# Reshaping a nanobody against a bacterial DUF1207 protein

We begin with a 120-residue nanobody that lies across the strands of its target, a bacterial DUF1207 domain-containing protein, making most of its contacts through CDR3.

Target sequence: MEANPAADEIGPLFTLFLLTETEYRPSLFFGSSSDRIGSPAGKQSYFATLSKYMLPLRSSFYASLNYSEWDESFNIPFGAEFNFGKGISVRSMYDGQRSHLLFNFYGETYGASLMYIWLEKIGISISFGIF

Starting nanobody: QVQLVESGGGLVQAGGSLRLSCAASGSDGLALLMGWYRQAPGKQREVVATSFFFGATKYADSVKGRFTISRDNDKNTVDLQMNNLKPEDTADYYCRATIVEGIGNVGDYWGQGTQVTVSS

A model of the two together, with the target as the first chain:
């Protein structure tokens, strides 16, 4: 299950894993989840995704062919995440309609995220761990 | 927000054992991959062991037969049991997780690292 804070409800998350990532190839999987941030409750997306981490670049990339129940059409979500070390990473995402940025900061006992949703709204997430 | 925290590093004599643990918090997404990487001073980070969804595993040749990766999906942890340690295993060890978070959204997360030093 996943939570979509711009959507009304938590929807099921399903993934069928077809190919594992190797040094030279991306993973391939099919899945379904709640549709993108802002979708009505109960709307699902169905996607096929290629995903690869590029170790020399400290970066990951993904791209999907996605069917959106909300739009009743296909779109192409994609994104990248860059790890800058020292507990700092940035993720840029296109969800098939809108773009988002996520700035992550991690320490040993806490983490924080600054979320820039639709390039319009700011969210903050703070987490603490007992380790 | 997903956070990975490693523990279990330290100083050990050659031939000894250590168990590293990595706890993931902040996600109910599906981890496609959880794994361990290491980086010795002056070298590039390299893969040590990978645990794929539904239990497939892969090991670097240099650690096969000595290291065992295991994961506990209920506790959202991945462990690396390191036996018969050698001085060349000395490195910072990092946990990685790749998590599907919806609509092809894939998060790739790294821990802060834990130091393993193997004395001769």
């Amino acid at each position: 299950m996943e939570a979509n804070p711009a959507a009304d409800e938590i929807g099921p998350l399903f993934t069928l894993f077809l190919l594992t990532e190797t040094e030279y190839r991306p993973s391939l999987f099919f899945g379904s989840s709640s549709d993108r941030i802002g979708s009505p409750a109960g709307k699902q997306s169905y996607f096929a995704t290629l995903s690869k981490y590029m170790l020399p670049l400290r970066s990951s990339f993904y791209a999907s062919l996605n069917y959106s129940e909300w739009d009743e059409s296909f779109n192409i979500p994609f994104g990248a995440e860059f790890n800058f070390g020292k507990g700092i990473s940035v993720r840029s995402m296109y969800d098939g309609q809108r773009s988002h940025l996520l700035f992550n900061f991690y320490g040993e006992t806490y983490g924080a995220s600054l979320m820039y949703i639709w390039l319009e709204k700011i969210g903050i997430s703070i987490s603490f761990g007992i380790f | 927000q997903v956070q990975l925290v490693e523990s279990g590093g330290g100083l050990v004599q050659a031939g000894g054992s250590l168990r590293l643990s990595c706890a993931a918090s902040g996600s109910d997404g599906l981890a496609l991959l959880m794994g361990w990487y290491r980086q010795a001073p002056g070298k590039q980070r390299e893969v040590v062991a990978t645990s794929f969804f539904f239990g497939a595993t892969k090991y670097a040749d240099s650690v096969k037969g000595r290291f065992t990766i295991s994961r506990d999906n209920d506790k959202n942890t991945v462990d690396l049991q390191m036996n018969n340690l050698k001085p060349e295993d000395t490195a910072d060890y990092y946990c990685r997780a790749t998590i599907v978070e919806g609509i092809g959204n894939v998060g790739d997360y790294w821990g802060q690292g834990t130091q393993v030093t193997v004395s001769s």

Numbering runs sequentially along each chain rather than following an antibody scheme. Every structure here is predicted, and every effect comes from a computed assessment of the interface, not from an experiment.

In CDR3, Arg96 and Glu101 form salt bridges with the target's Glu21 and Arg91. CDR1 and CDR2 lean on target Phe17, while framework residues Tyr37, Arg45 and Trp110 gather around target Leu55. Each round swaps residues in the nanobody that is the running best.

## 1. Leu33His/Asn105Ile/Val106Ile/Tyr109Val

Leu33 grazes the target's Glu21. Asn105 rests on target Met93, Val106 on target Phe29 and Tyr62, and Tyr109 hydrogen-bonds to target Arg91. The variant ranks far worse, and the model cannot place it reliably. Valine cannot make the tyrosine's hydrogen bond, which may be part of the trouble.

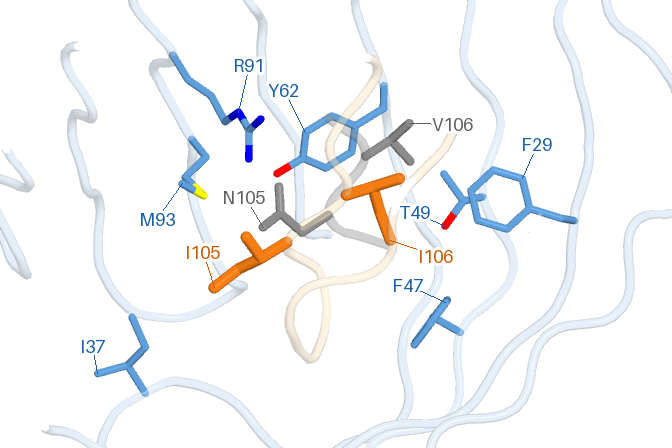
Val106Ile and Asn105Ile near target Phe29, Tyr62 and Met93, with old side chains gray, new ones orange and target residues blue. Only one of the repeated predictions is pictured each time, with dashes for its possible hydrogen bonds; the text counts only contacts that most of the models share.

## 2. Phe52Lys/Asp108Thr

Phe52 lies against target Thr20. Asp108 contacts target Tyr53 and Ser60, and its backbone bonds to target Glu81. The modelled interface deteriorates sharply, leaving no trustworthy pose. Either a charge replacing the ring or a branched side chain at 108 could be responsible.

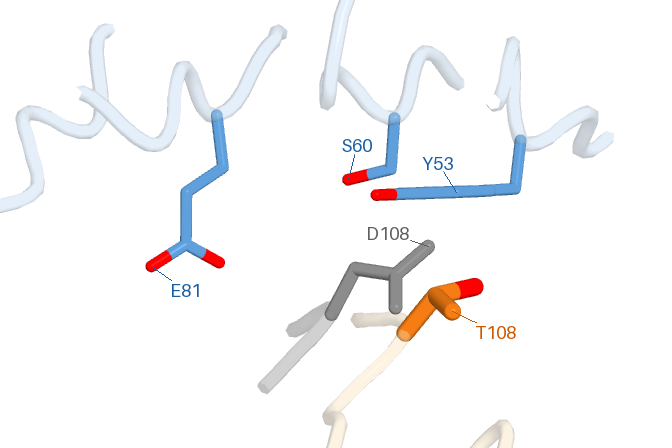
Asp108Thr beside target Tyr53, Ser60 and Glu81.

## 3. Leu32Ala/Gly102Asp/Ile103Asp/Gly107Ala

Leu32 sits on target Phe17 and Phe29. Ile103 bonds through its backbone to target Ser33 and nestles among target residues including Asp35, Arg36 and Pro77. Both glycines make only glancing contact. We expect a much weaker binder, and its position is uncertain. Stripping away two hydrophobic anchors is a plausible cause.

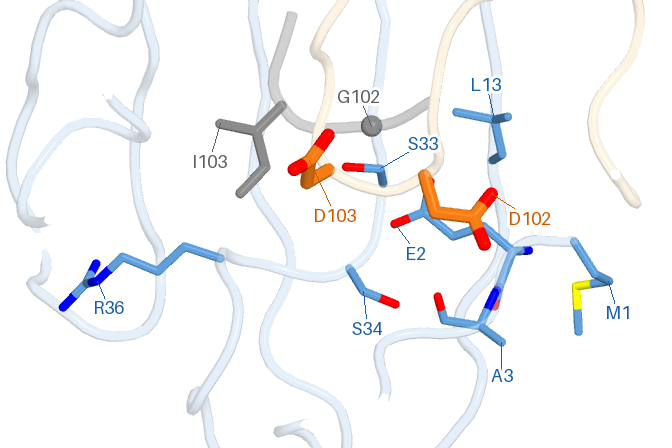
Ile103Asp and Gly102Asp, laid onto the earlier design's pose, near target Ser33, Ser34 and Arg36.

## 4. Leu30Phe/Asp108Asn

Leu30 touches target Thr15, and Asp108 sits by target Tyr53, Ser60 and Glu81. This pair ranks better and becomes the running best. Phe30 extends to target Leu13, while Asn108 adds a hydrogen bond to target Ser60. The broader ring may help, as may removing a negative charge beside a glutamate without changing the side chain's shape.

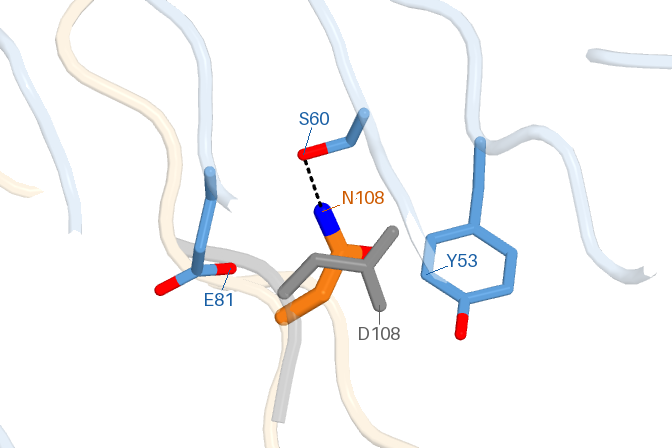
Asp108Asn with target Tyr53, Ser60 and Glu81.

## 5. Gly26Phe/Gly102Pro

Gly26 has no lasting contact, and Gly102 only brushes target Ser33 and Phe47. The modelled interface improves, so both swaps stay. Neither new residue makes a firm contact. Elsewhere, Ile103 gains target Asp95 and Val106 gains target Ser51, while Asn105 loses target Arg91 and Met93. Proline may stiffen the loop, but the contacts offer no clear explanation.

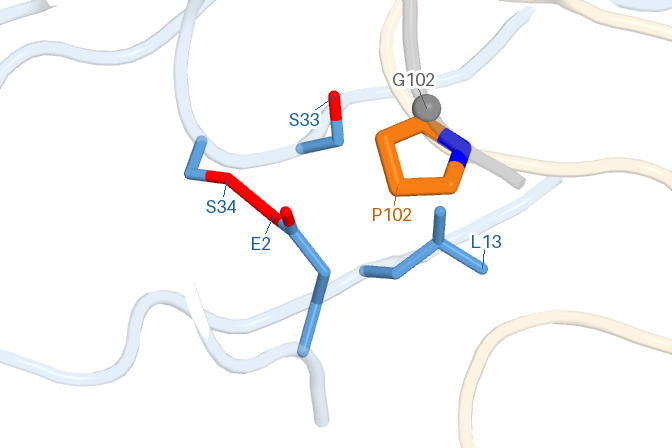
Gly102Pro near target Ser33 and Ser34.

## 6. Glu101Trp/Asn105Arg

Glu101 holds its salt bridge to target Arg91, and Asn105 now hydrogen-bonds to target Tyr62. These swaps are expected to hurt, and we leave them behind. Trp101 just reaches target Leu13, while Arg105 lies on target Tyr62 and Met93. The new packing apparently fails to repay the lost polar bonds here.

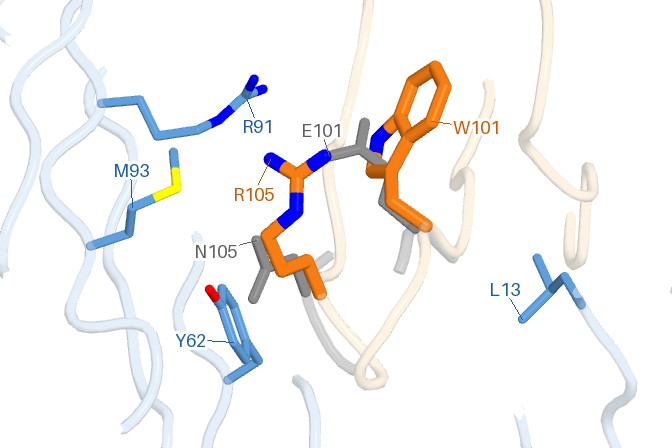
Asn105Arg and Glu101Trp among target Leu13, Tyr62, Arg91 and Met93.

## 7. Gly104Leu/Asn108Tyr

The backbone of Gly104 bonds to target Thr49, and Asn108 fits against target Tyr53, Ser60 and Glu81. The change is predicted to destabilize the complex severely, and no dependable pose emerges. Both swaps add bulk where the loop runs close to the target, so crowding seems likely.

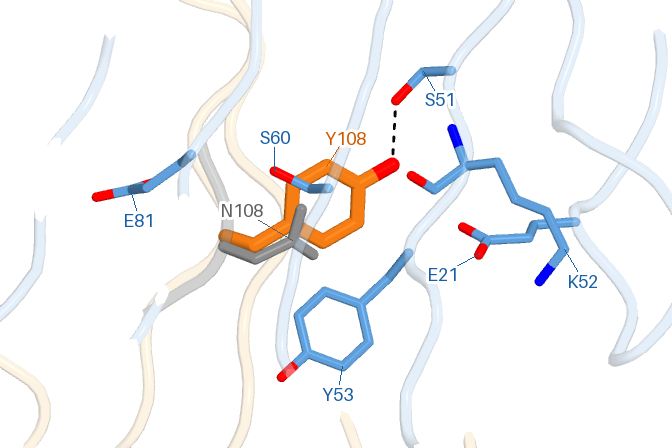
Asn108Tyr near target Tyr53, Ser60 and Glu81.

## 8. Leu33Gln/Thr98Ser/Glu101Trp/Asn105Arg

Leu33 and Thr98 have no persistent target partners, while Glu101 and Asn105 still bond to target Arg91 and Tyr62. The result is expected to be a stronger binder, and all four swaps carry forward. Trp101 and Arg105 sit much as in round 6, though Arg105 is now close to the like-charged target Arg91. The difference from that round is Gln33 and Ser98, yet their only contact is Gln33 skimming target Glu21. Perhaps they act through loop shape.

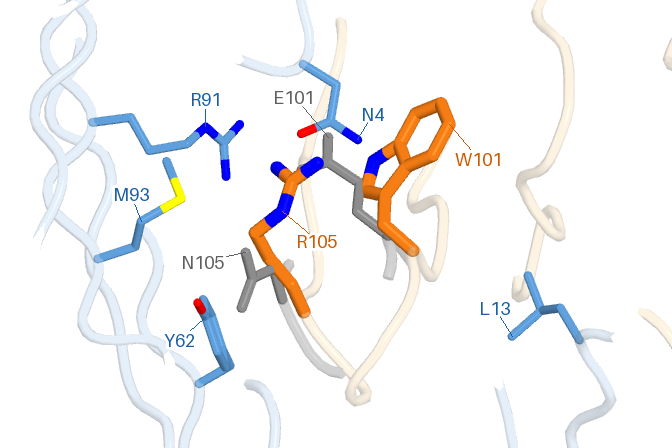
Asn105Arg and Glu101Trp with target Asn4, Leu13, Tyr62, Arg91 and Met93.

## 9. Phe54Ile/Trp101Phe/Asn108Ser/Tyr109Asp

Phe54 rests on target Phe17, and Trp101 grazes target Leu13. Asn108 engages target Tyr53 and Ser60, and Tyr109 lies against target Glu2. This design ranks far worse. Ile54 keeps its partner and Asp109 bonds to target Asn83, but Phe101 finds no steady contact and Ser108 makes only faint ones. Smaller side chains throughout probably leave the interface underfilled.

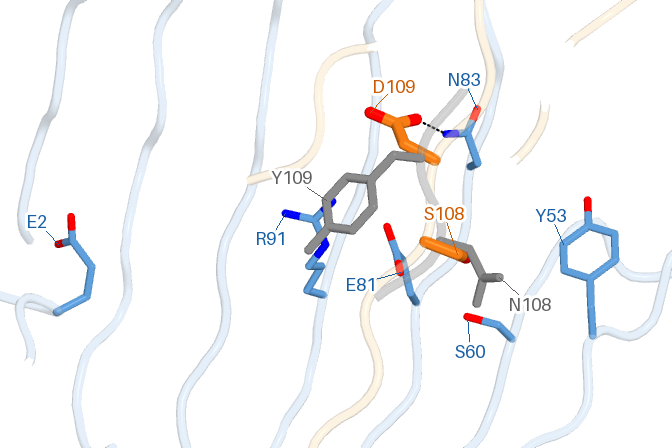
Asn108Ser and Tyr109Asp near target Tyr53, Ser60, Asn83 and Arg91.

## 10. Phe26Gly/Val100Ile

Phe26 has no stable hold on the target, and Val100 touches target Phe29. The ranking hardly moves, so the running best stands. Ile100 adds target Leu13, but Phe30 lets go of target Thr15, and the two effects may cancel.

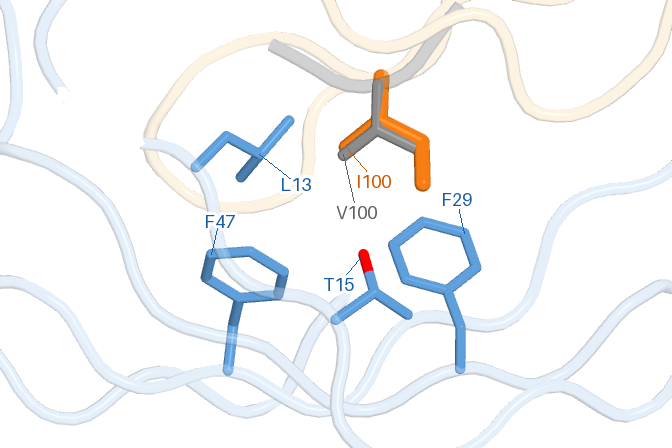
Val100Ile among target Leu13, Thr15, Phe29 and Phe47.

## 11. Ala31Ile/Val100Ile/Pro102Ser

Ala31 makes no steady contact, Val100 meets target Phe29, and Pro102 lies on target Ser33. The trio is predicted to stabilize the complex, and we keep it. Ile100 spreads across target Pro12, Phe17 and Phe29, Ile31 brushes target Phe17, and Ser102 hydrogen-bonds to target Glu9. Fuller hydrophobic packing and the new bond could both contribute, though no swap is isolated.

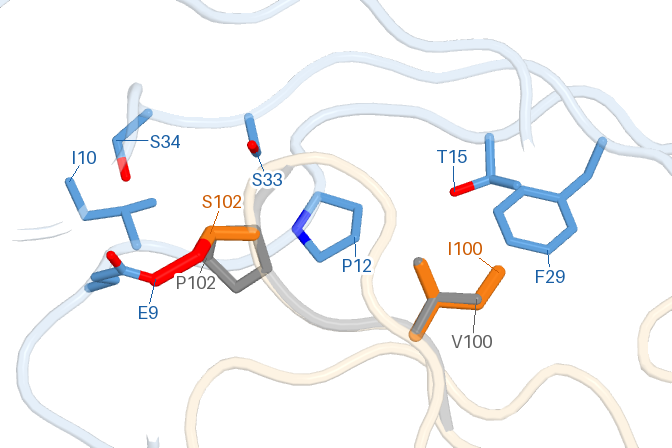
Pro102Ser and Val100Ile near target Glu9, Pro12, Phe29 and Ser33.

## 12. Ile103Phe

Ile103 is surrounded by target Asp35, Arg36, Pro77 and Asp95, with its backbone bonded to target Ser33. With this single swap, the modelled interface deteriorates. Phe103 keeps the backbone bond and most neighbors but loses target Asp35. A flat ring seems to fit this site less well than a compact, branched chain.

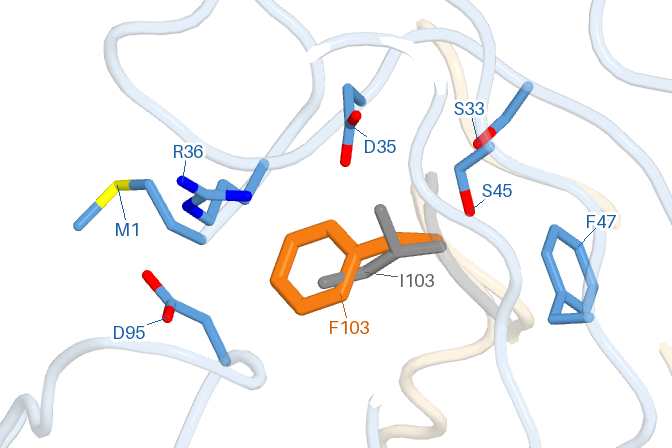
Ile103Phe with target Ser33, Asp35, Arg36 and Asp95.

## 13. Ile100Asn/Ser102His/Gly104Arg

Ile100 covers target Pro12, Phe17 and Phe29, Ser102 bonds to target Glu9, and Gly104 bonds to target Thr49. A far weaker binder is expected, with no convincing placement. Asparagine is a poor match for a hydrophobic patch, and, as in round 7, there may be no room for a large side chain at 104.

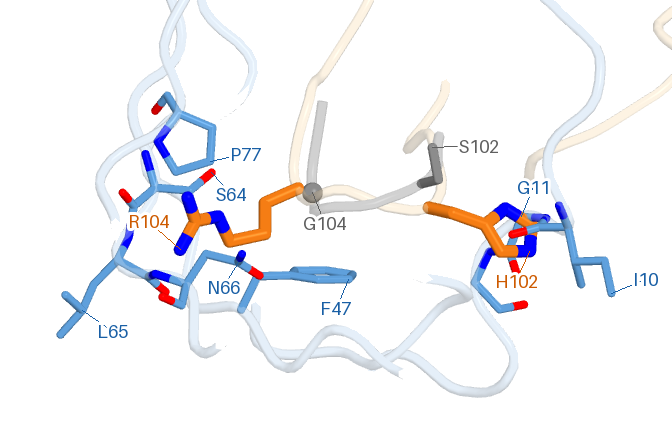
Ser102His and Gly104Arg, laid onto the earlier design's pose, near target Pro12, Phe47 and Asn66.

## 14. Arg105Glu

Arg105 now forms a salt bridge with target Glu9 and leans on target Tyr62. Reversing the charge is expected to help, and this becomes the running best. Glu105 pairs with target Arg91, bonds to the backbone of target Met1, and packs against target Met1, Tyr62 and Met93. Ser102 loses target Glu9, but an acid beside Arg91 appears to be the better bargain.

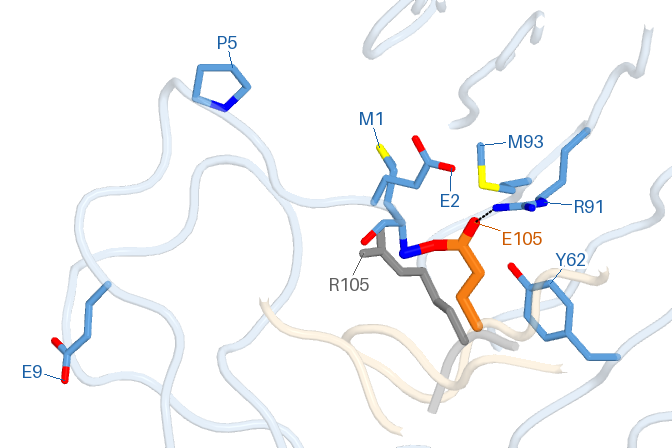
Arg105Glu among target Met1, Glu9, Tyr62, Arg91 and Met93.

## 15. Phe30Leu/Glu105Pro

Phe30 rests on target Leu13 and Thr15, and Glu105 links target Arg91 and Met1. The variant ranks much worse, and its pose is unresolved. Proline cannot form the salt bridge and may distort the loop, while leucine probably covers less surface than the ring.

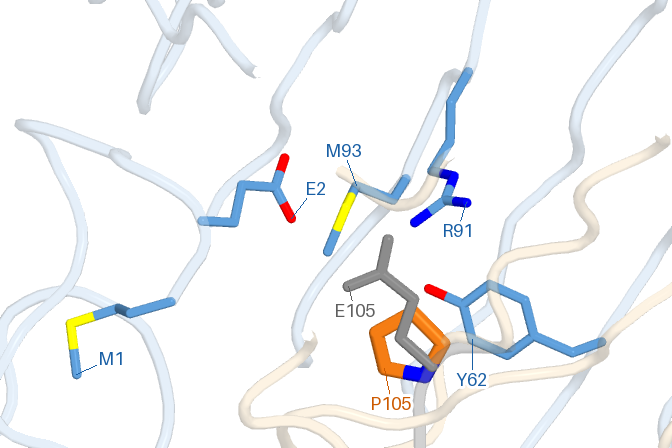
Glu105Pro near target Met1, Tyr62, Arg91 and Met93.

## 16. Phe53Lys/Val106Glu

Phe53 lightly touches target Thr15 and Phe17, and Val106 sits among target Phe29, Ser51 and Tyr62. The modelled interface deteriorates badly. Lys53 finds no steady partner. Glu106 bonds to target Ser51, but gives up both aromatic contacts and approaches the like-charged target Glu21, probably a costly exchange.

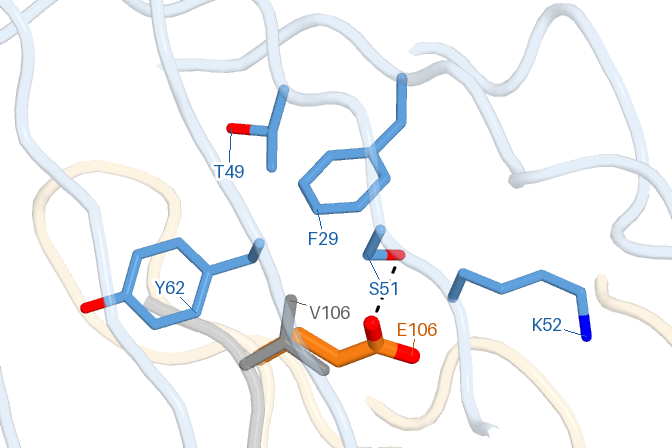
Val106Glu with target Phe29, Ser51 and Tyr62.

## What this target wants from a binder

The best design comes from round 14. It ranks far better than the start, and its interface is predicted with confidence.

Final nanobody: QVQLVESGGGLVQAGGSLRLSCAASFSDGFILQMGWYRQAPGKQREVVATSFFFGATKYADSVKGRFTISRDNDKNTVDLQMNNLKPEDTADYYCRASIIWSIGEVGNYWGQGTQVTVSS

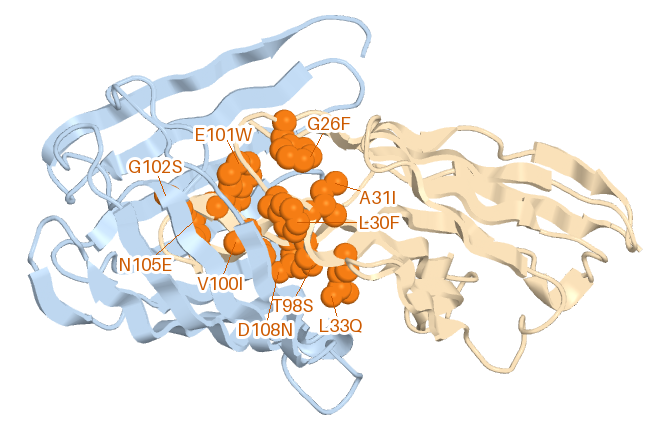
The final complex, with the target pale blue, the nanobody pale orange and side chains that differ from the start as orange spheres.

The predictions favor hydrophobic cover for the target's Leu13, Phe17 and Phe29, supplied by the nanobody's Phe30, Leu32, Phe52, Phe54, Ile100 and Val106. Further along CDR3, they prefer isoleucine to phenylalanine at 103, and they appear to favor glycine at 104.

Polar side chains do best with a matching partner: Glu105 with target Arg91, Asn108 with target Ser60, and Tyr109 with target Glu2 and Arg91. Arg96 against target Glu21 and the framework contacts around target Leu55 persist from start to finish, although no round tests them.

The predictions discourage charges in place of hydrophobic contacts, bulk at 104 or 108, and proline at 105. Those warnings come from combined swaps, so they are less certain than the single-swap lessons at 103 and 105.